# Substitutions in a nanobody against UPF0284 protein YN1551_0030

A single tyrosine stands out in this binding site, sitting in a loop on a surface rich in proline, threonine and alanine. The target is UPF0284 protein YN1551_0030 from Saccharolobus islandicus, and the binder is a nanobody. Nothing here is measured: every structure and every effect is a prediction.

Target sequence: MIKEYYGAETFILNKDFAYILVIGTTDVSLIPGLTIAGATPELTHFTPAADAEYVLLGKCKSINTIPVSPTGIPTPALLTRASLSFINPLKIVVNAGSRILPKIPYIDLQGEPGKDIRKQALSMEKVNNIMENSIKLGEELSNEYELIMIGESIPAGTTTAMATLLALGYDAMDKVSSASPDNPKELKRKVVEEALRNLPTDSLQRLAKVSDPVLLGVAGTSLGFKGKILLAGGTQMTAAAAIINEFDKNKLKDITIGTTKWIVEDKFADMLSLAKQVGVKVLASMLDLSISAYEGIRAYEKGYVKEGVGAGGSAIMALVRGVSNNTLVRKIDELYSELVGSNNLHI

Starting nanobody: QVQLVETGGGLVQPGGSLRLSCTASGFTFSDYAMNWVRQAPGKGLEWLSGISYSGGSTSYADSVKGRFTISRDNAKNTLYLQMNSLQPDDTAVYFCAREGSYWRSDAFDYWGQGTQVTVSS

Structure prediction before any mutation:
């Protein structure tokens, strides 16, 4: 049920761990053609807060609706909550720079929401705040844990990830995933090409120009942490690993990306090429959702969403502890039924 | 190459009905959730209705609930919008759109060119 790439090992994951969810927003998500489909495009900025609330509480406080799309596809936070319910780790929400703050406790990195990368994503002051405070968080976590899992929630984060990888010198054009079954590569390419004009020579200044607060928060927490790290996400985590490698060449030996099969098998992207270039190990959850009773859950098998909020990494953590595929899907269906049964019926 | 073509627009009297069609090509239609969106003169885009890839789940904006019905025929690669009790403020260009991902902001990745609906008072 778990596929290993580039020397990744599962035995290191059967330890007590903390789950760290880094949230933020970027104005890249507002670029036409990259925006959320739905009644109100500004709801895109609520997604990180709603995901964090759902993982911790099993309900959302920052939105008036359930975390299921109008066509029945749930947030990946539902998958994460289901998997973590069998482990019940300490869960820490980290605000790297979200426009909408979650209505739950969180650690604030004193960052800011990412602006349009075609101009300037973050000020150097805010980049320094995110990096310093996330490094300190990683150092503090080292006193209590030998293992952490780090997830992310940031809409349009694959576009900023591609820009970040290219800005650091990796061959990343057209290799990042999309949450849609077809990847809108032409628009992403145009946005990224414009963002890469006139890059500064300093690496941190490049990141201020074209990255996002979540990539920096994930990287800084990892740089400060002295144990083993599971970066729970998709192609965005190859960008985080690239940032980590830029500032500590020896850190990646303690880092593994934990992702989903839908990311590694995506024929419109190449996450494994990115991981190889960066030099980071990969584990993929082979969780099979085709046996779900719900069309909205089975949509993941068609390439919808693919990853987010630590869905792949949390499934890996449950699987290594002996939780079966059938048990995970039954829990996923139970949580989904609770959401749609409580709010979906209207005469 | 992905294509979505809307038909069935036109001029209709208040209280009248129209049925819009959207014919899809260049992709596996039955793998995608589909949506209707409109744009009234001088206004922004307004989402109207969505339907799951199988047709098993539908949803509607409050402004059209009870008057509009979304449906699909996967054998014909066609999306439909039945519009009843039309009023002058329903005058707009109507687009069908292929859904990407609602939660990750890869939302509607392909749009048709639209069809004009005019409700004259």
């Amino acid at each position: 049920m778990i596929k290993e790439y580039y020397g990744a090992e599962t035995f290191i994951l059967n330890k007590d761990f903390a789950y760290i969810l880094v949230i933020g927003t970027t104005d890249v998500s507002l670029i036409p053609g990259l925006t959320i489909a739905g009644a109100t495009p500004e709801l895109t900025h609520f997604t990180p807060a709603a995901d964090a609330e759902y993982v911790l509480l099993g309900k959302c406080k920052s939105i008036n609706t359930i975390p299921v799309s109008p066509t029945g596809i749930p947030t990946p936070a539902l998958l994460t909550r289901a998997s973590l319910s069998f482990i019940n780790p300490l869960k820490i929400v980290v605000n790297a720079g979200s426009r909408i703050l979650p209505k739950i406790p969180y650690i604030d990195l004193q960052g800011e929401p990412g602006k349009d990368i075609r101009k300037q994503a973050l000020s150097m002051e805010k980049v320094n705040n995110i990096m310093e405070n996330s490094i300190k968080l990683g150092e503090e976590l080292s006193n209590e844990y030998e293992l952490i899992m780090i997830g992310e929630s940031i809409p349009a984060g694959t576009t900023t990830a591609m820009a970040t990888l290219l800005a650091l010198g990796y061959d990343a054009m057209d290799k990042v995933s999309s949450a849609s079954p077809d990847n809108p590569k032409e628009l992403k390419r145009k946005v990224v090409e414009e963002a890469l004009r006139n890059l500064p020579t300093d690496s941190l200044q490049r990141l201020a120009k074209v990255s996002d607060p979540v990539l920096l928060g994930v990287a800084g927490t990892s740089l400060g942490f002295k144990g083993k790290i599971l970066l729970a996400g998709g192609t965005q985590m190859t960008a985080a690993a690239a940032i980590i490698n830029e500032f500590d060449k020896n850190k990646l030996k303690d880092i593994t990306i934990g992702t989903t099969k839908w990311i590694v098998e995506d024929k419109f992207a190449d996450m494994l090429s990115l991981a190889k270039q960066v030099g980071v190990k990969v584990l993929a959850s082979m969780l099979d959702l085709s046996i779900s009773a719900y069309e909205g859950i089975r949509a993941y098998e068609k390439g919808y969403v693919k990853e987010g909020v630590g869905a792949g990494g949390s499934a890996i953590m449950a699987l290594v502890r002996g939780v079966s595929n059938n048990t995970l899907v039954r829990k996923i269906d139970e949580l989904y039924s609770e959401l749609v049964g409580s709010n979906n019926l209207h005469i | 190459q992905v294509q979505l073509v809307e038909t069935g627009g036109g001029l209709v009297q208040p209280g009248g009905s129209l049925r819009l069609s959207c014919t899809a090509s260049g992709f596996t239609f039955s793998d995608y959730a589909m949506n209707w969106v409109r744009q009234a003169p001088g206004k922004g885009l307004e989402w109207l209705s969505g339907i799951s890839y199988s047709g098993g789940s539908t949803s509607y904006a409050d402004s059209v609930k009870g008057r509009f019905t979304i449906s699909r025929d996967n054998a014909k690669n066609t999306l439909y919008l039945q519009m009843n009790s039309l009023q002058p403020d329903d005058t707009a260009v109507y687009f069908c759109a292929r859904e990407g991902s609602y939660w990750r902001s890869d939302a509607f990745d392909y749009w048709g060119q639209g069809t004009q609906v005019t409700v004259s008072s």

Numbering runs sequentially along each chain, without an antibody scheme. At the start, the binder's CDR1 pairs D31 with target K302, CDR2 hydrogen-bonds to target E295, and binder A33 and E99 make backbone hydrogen bonds with that tyrosine, target Y304.

## S57->K + E99->Q + S101->Y + S105->E + A107->L

What this variant is predicted to do to binding, relative to the start, is reduce it. S57 in CDR2 only grazes the target, but in CDR3, E99 bonds to target T71, while S101, S105 and A107 rest against target A179, P155 and I36. Enlarging several small residues may crowd the interface, though the variant has no reliable pose to confirm that. The start remains the running best.

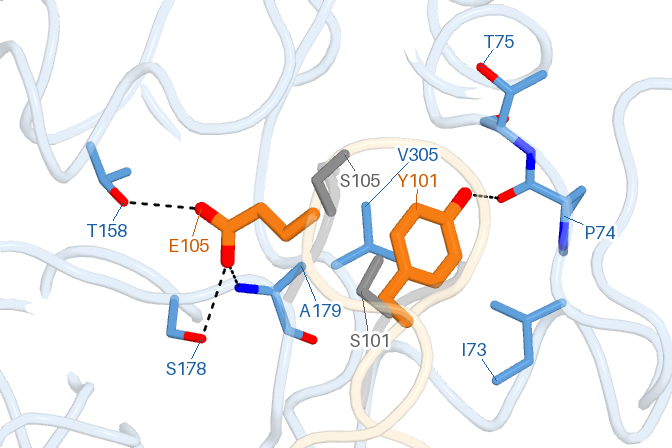
S105->E and S101->Y near target T75, S178 and A179, with old side chains gray, new ones orange and target residues blue. These views use one predicted model apiece and draw its polar contacts as dashes; only those that persist from model to model count as bonds in the text.

## G100->S + S101->G + S105->D + D106->T + A107->Y

Versus the running best, this CDR3 variant is predicted to bind slightly better. S100 adds a hydroxyl that bonds to target S180. T106 lies against target P70, giving up the aspartate's bonds to target S178 and A179, and Y107 meets target T35 where alanine met I36. G101 and D105 make only light contact. The trade-offs may explain why the gain is small. All five substitutions carry forward.

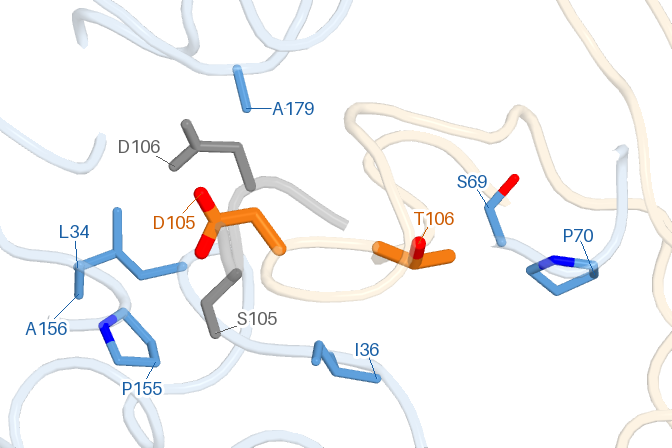
S105->D and D106->T among target I36, P70, P155 and A179.

## T106->S + Y107->A

The model suggests that this pair leaves affinity about where it was. The smaller CDR3 side chains give up their packing against target P70 and T35, while binder D31 and S57 gain hydrogen bonds to target Y304 and E295. The lost packing seems either minor or compensated. Neither substitution is kept.

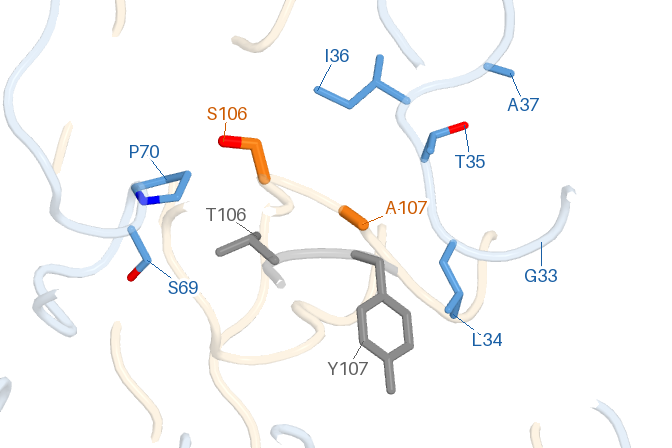
Y107->A and T106->S beside target T35, I36 and P70.

## Y102->F + R104->S + T106->A

The predicted effect here is that binding gets neither stronger nor weaker. Without its hydroxyl, the ring at binder position 102 moves from target T75, P76 and V305 to P67, V68 and S69. S104 makes a backbone bond with target A156, where arginine only brushed T47, and A106 lets go of target P70. These CDR3 changes appear to balance, and the running best stands.

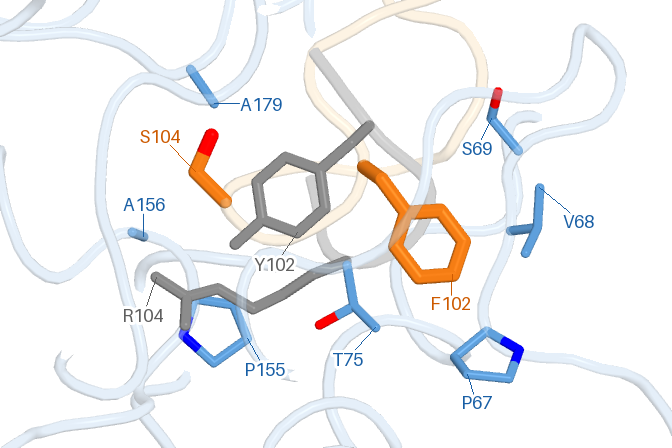
Y102->F and R104->S with target P67, V68, S69 and A156.

## S100->T + R104->S + T106->Y

With these substitutions, the complex is expected to be about as stable as before. T100 leans on target S180 instead of hydrogen-bonding to it. S104 touches target L43 and bonds to T47, and Y106 spans target I36 and P70, while binder Y102 loses target T75. The extra contacts bring no net gain, and nothing carries forward.

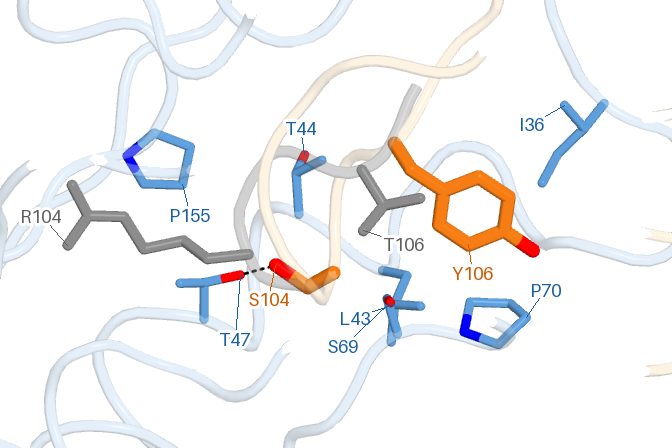
R104->S and T106->Y near target I36, L43, T47 and P70.

## D31->Y + S59->T + F108->V

Relative to the running best, this variant reduces predicted binding. Tyrosine cannot reproduce the CDR1 salt bridge from D31 to target K302. Threonine adds a branch in CDR2, where S59 bonds to the backbone of target P70 and H346, and valine replaces a CDR3 ring that skims target A37. The lost charge is a plausible cause, but no dependable pose emerges and D31->Y is not tested alone. The set is dropped.

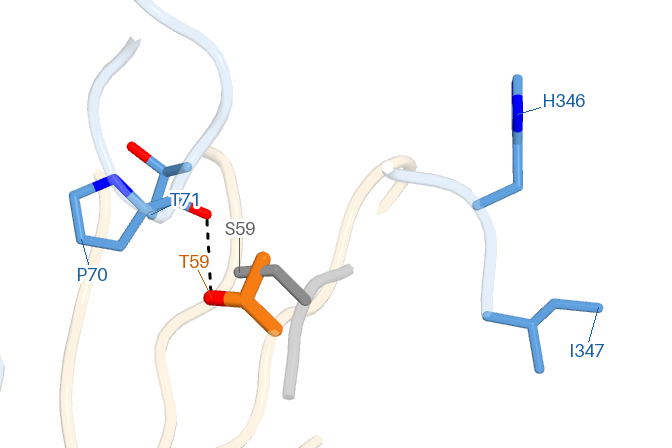
S59->T beside target P70, T71, H346 and I347.

## R104->S + D105->E + T106->G

This variant is modelled to bind better than the running best. S104 settles against target L43 and T47, bonding to the latter. E105, one methylene longer than aspartate, lies along target P155 and reaches the backbone of A156. G106 gives up target P70, while binder S100 switches to a backbone bond with target S180 and Y102 gains bonds to target D51 and T75.

R104->S also appears in two neutral variants, so the gain probably needs glutamate's reach, glycine's flexibility or the combination. All three carry forward.

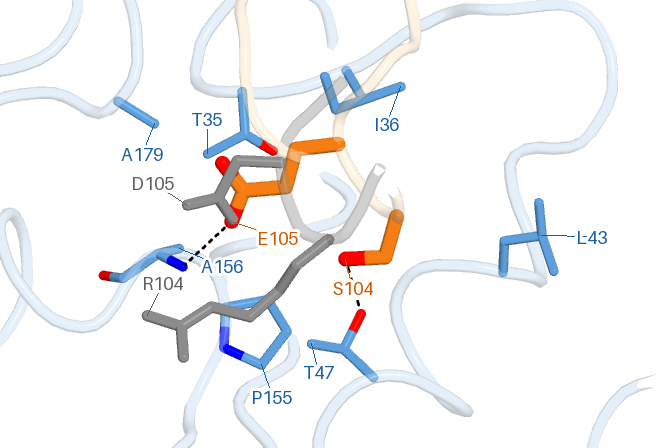
R104->S and D105->E with target L43, T47, P155 and A156.

## E105->D + G106->T + Y107->P

The model puts affinity about where it was. D105 trades target P155 for contact with A156 and a bond to T159, and T106 hardly engages. P107 loses the tyrosine's contacts, by now with target I36, T40 and L43. The contacts do not explain why these losses cost so little. The running best is unchanged.

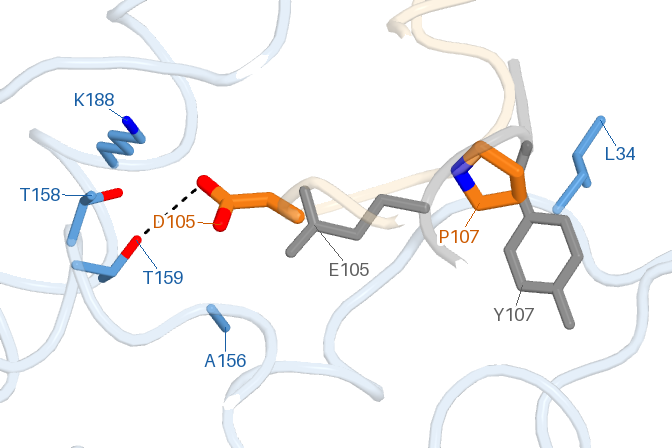
E105->D and Y107->P near target L34, A156 and T159, with the old binder laid onto the new pose.

## G101->P + E105->D + G106->T

The predicted effect of this set is weaker binding, and it is discarded. G101 sits loosely among target S69, A179, Y304 and V305, and the variant cannot be placed with confidence. Since the other two substitutions are tolerated alongside Y107->P, suspicion falls on P101, whose ring may forbid a CDR3 bend that glycine allows.

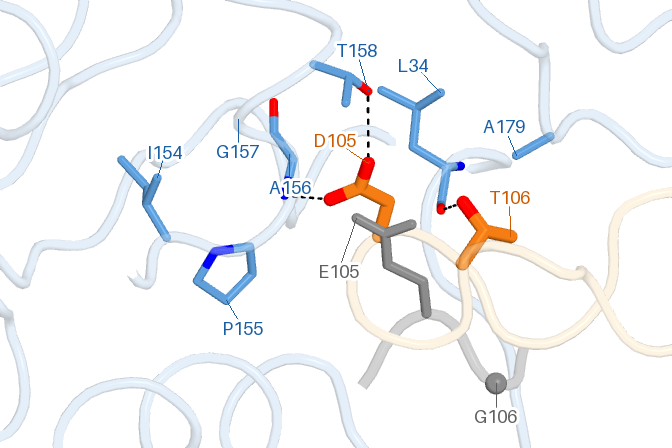
E105->D and G106->T near target P155, A156 and A179, with the old binder overlaid on the new pose.

## S100->P + E105->D + G106->S

If the binder acquires these substitutions, the complex is predicted to be much less stable. In the running best, S100 pairs backbone to backbone with target S180, and E105 bonds to target A156. Proline lacks an amide hydrogen and restricts the backbone, so it could disrupt that pairing. With three changes and no trustworthy pose, this remains an inference. None is kept.

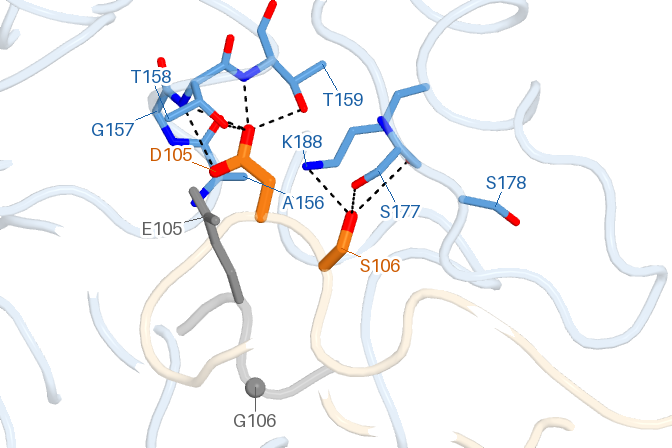
E105->D and G106->S near target A156, T158 and S178, with the old binder superposed on the new pose.

## W103->R

What this substitution does to predicted binding is essentially nothing. The CDR3 tryptophan covers target T47, A50, I63, P67, V68 and T75, whereas arginine rests only on target T44. The pose shifts, however, bringing binder K65 to target I347 and Y102 to target P74, which may compensate. A residue with many contacts can still be replaceable. W103 stays.

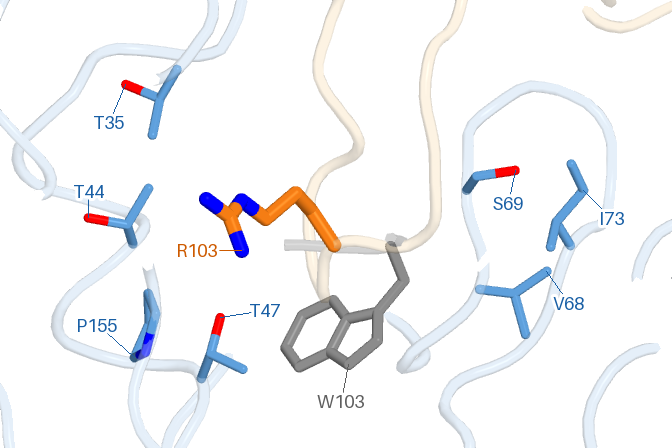
W103->R among target T44, T47 and V68.

## S59->Y

Versus the running best, S59->Y is predicted to bind better. The CDR2 serine bonds to the backbone of target P70, while tyrosine bonds to the backbone of target T71 and also packs against that residue. Binder Y107 and F108 close onto target P70, and a backbone bond with target E295 passes from binder S54 to S57.

This substitution is isolated, so it earns the credit and carries forward. It probably helps by adding a ring to cover the target loop while retaining a hydroxyl.

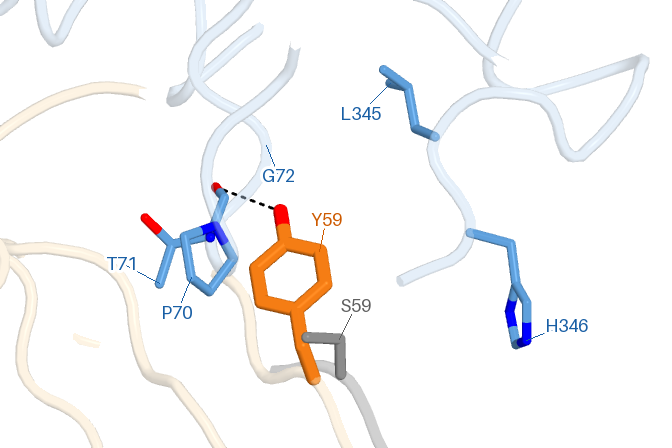
S59->Y beside target P70, T71 and G72.

## Y102->W + W103->R + E105->T

The model suggests that this CDR3 set leaves affinity lower than before. W102 bonds to target D51 and T75 but loses the tyrosine's contacts with target P76 and V305. R103 leaves the largely nonpolar patch around target L43, F46 and I63 for a salt bridge with target E152, and T105 moves to target T35 and T44.

Binder E99 and D109 lose their bonds to target Y304 and S180, so the new polar contacts may not repay the rearrangement. The set is rejected.

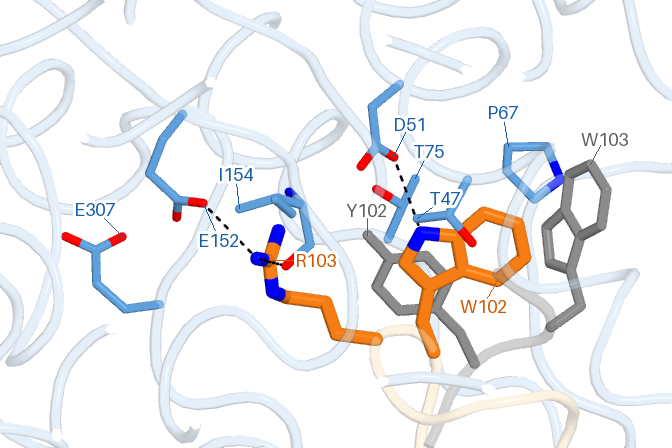
W103->R and Y102->W near target D51, T75 and E152, with the old binder laid onto the new pose.

## Y59->S + E105->D + G106->T

The expected effect of these reversions is much weaker binding. S59 returns to the backbone of target P70 and gives up T71. D105 lies against target T35 and T44, and T106 meets target P70 as binder Y107 loses it. Binder S57 also loses its bonds to target E295. Removing Y59 probably explains part of the drop, and the CDR3 pair may add to it in this setting. The running best stands.

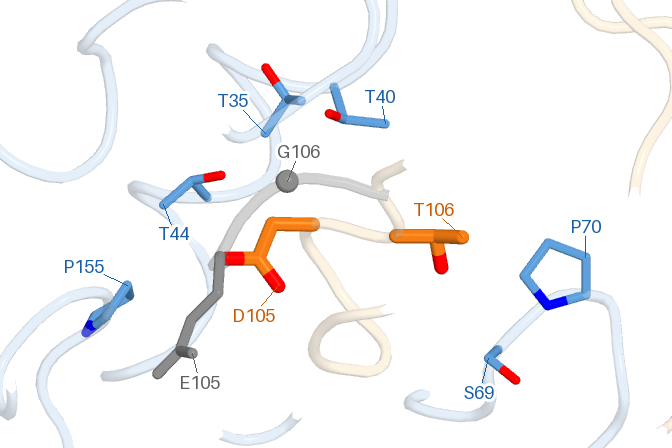
E105->D and G106->T near target T35, T44 and P70, with the old binder overlaid on the new pose.

## The final design and what this target wants

The best design overall is S59->Y + G100->S + S101->G + R104->S + S105->E + D106->G + A107->Y. It is predicted to bind far better than the start, with moderate confidence in the modelled interface.

Final sequence: QVQLVETGGGLVQPGGSLRLSCTASGFTFSDYAMNWVRQAPGKGLEWLSGISYSGGSTYYADSVKGRFTISRDNAKNTLYLQMNSLQPDDTAVYFCARESGYWSEGYFDYWGQGTQVTVSS

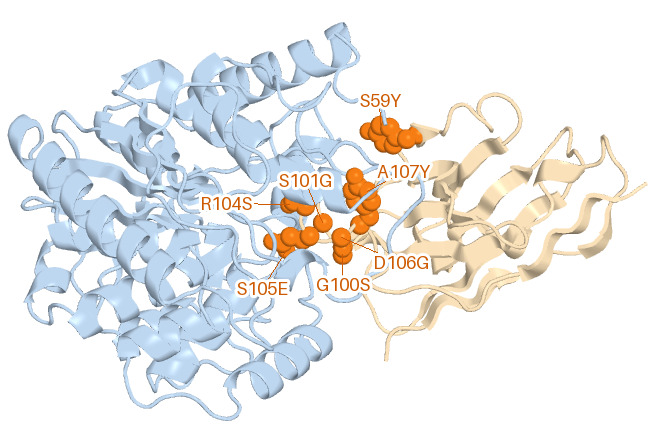
The whole final complex, with the target pale blue, the binder pale orange and side chains that differ from the start as orange spheres.

The predictions favor a binder that keeps its polar anchors: D31 and R98 against target K302 and D182, small CDR2 hydroxyls around target E295, and E99 at target T71 and Y304. These are inferred from contacts, whereas tyrosine at binder position 59, covering target T71, has direct support from a single substitution.

In CDR3, they favor small residues at 100, 101, 104 and 106, together with glutamate at 105, although these arrive in groups and E105 ends up only lightly engaged. Aromatics at 102 and 103 cover the surface around target T75 and L43, and those at 107 and 108 meet target P70, with 103 and 107 tolerating some replacements. The predictions disfavor combinations that put proline at 100 or 101, enlarge several small contact residues at once, pair W102 with R103 and T105, or remove D31 or Y59.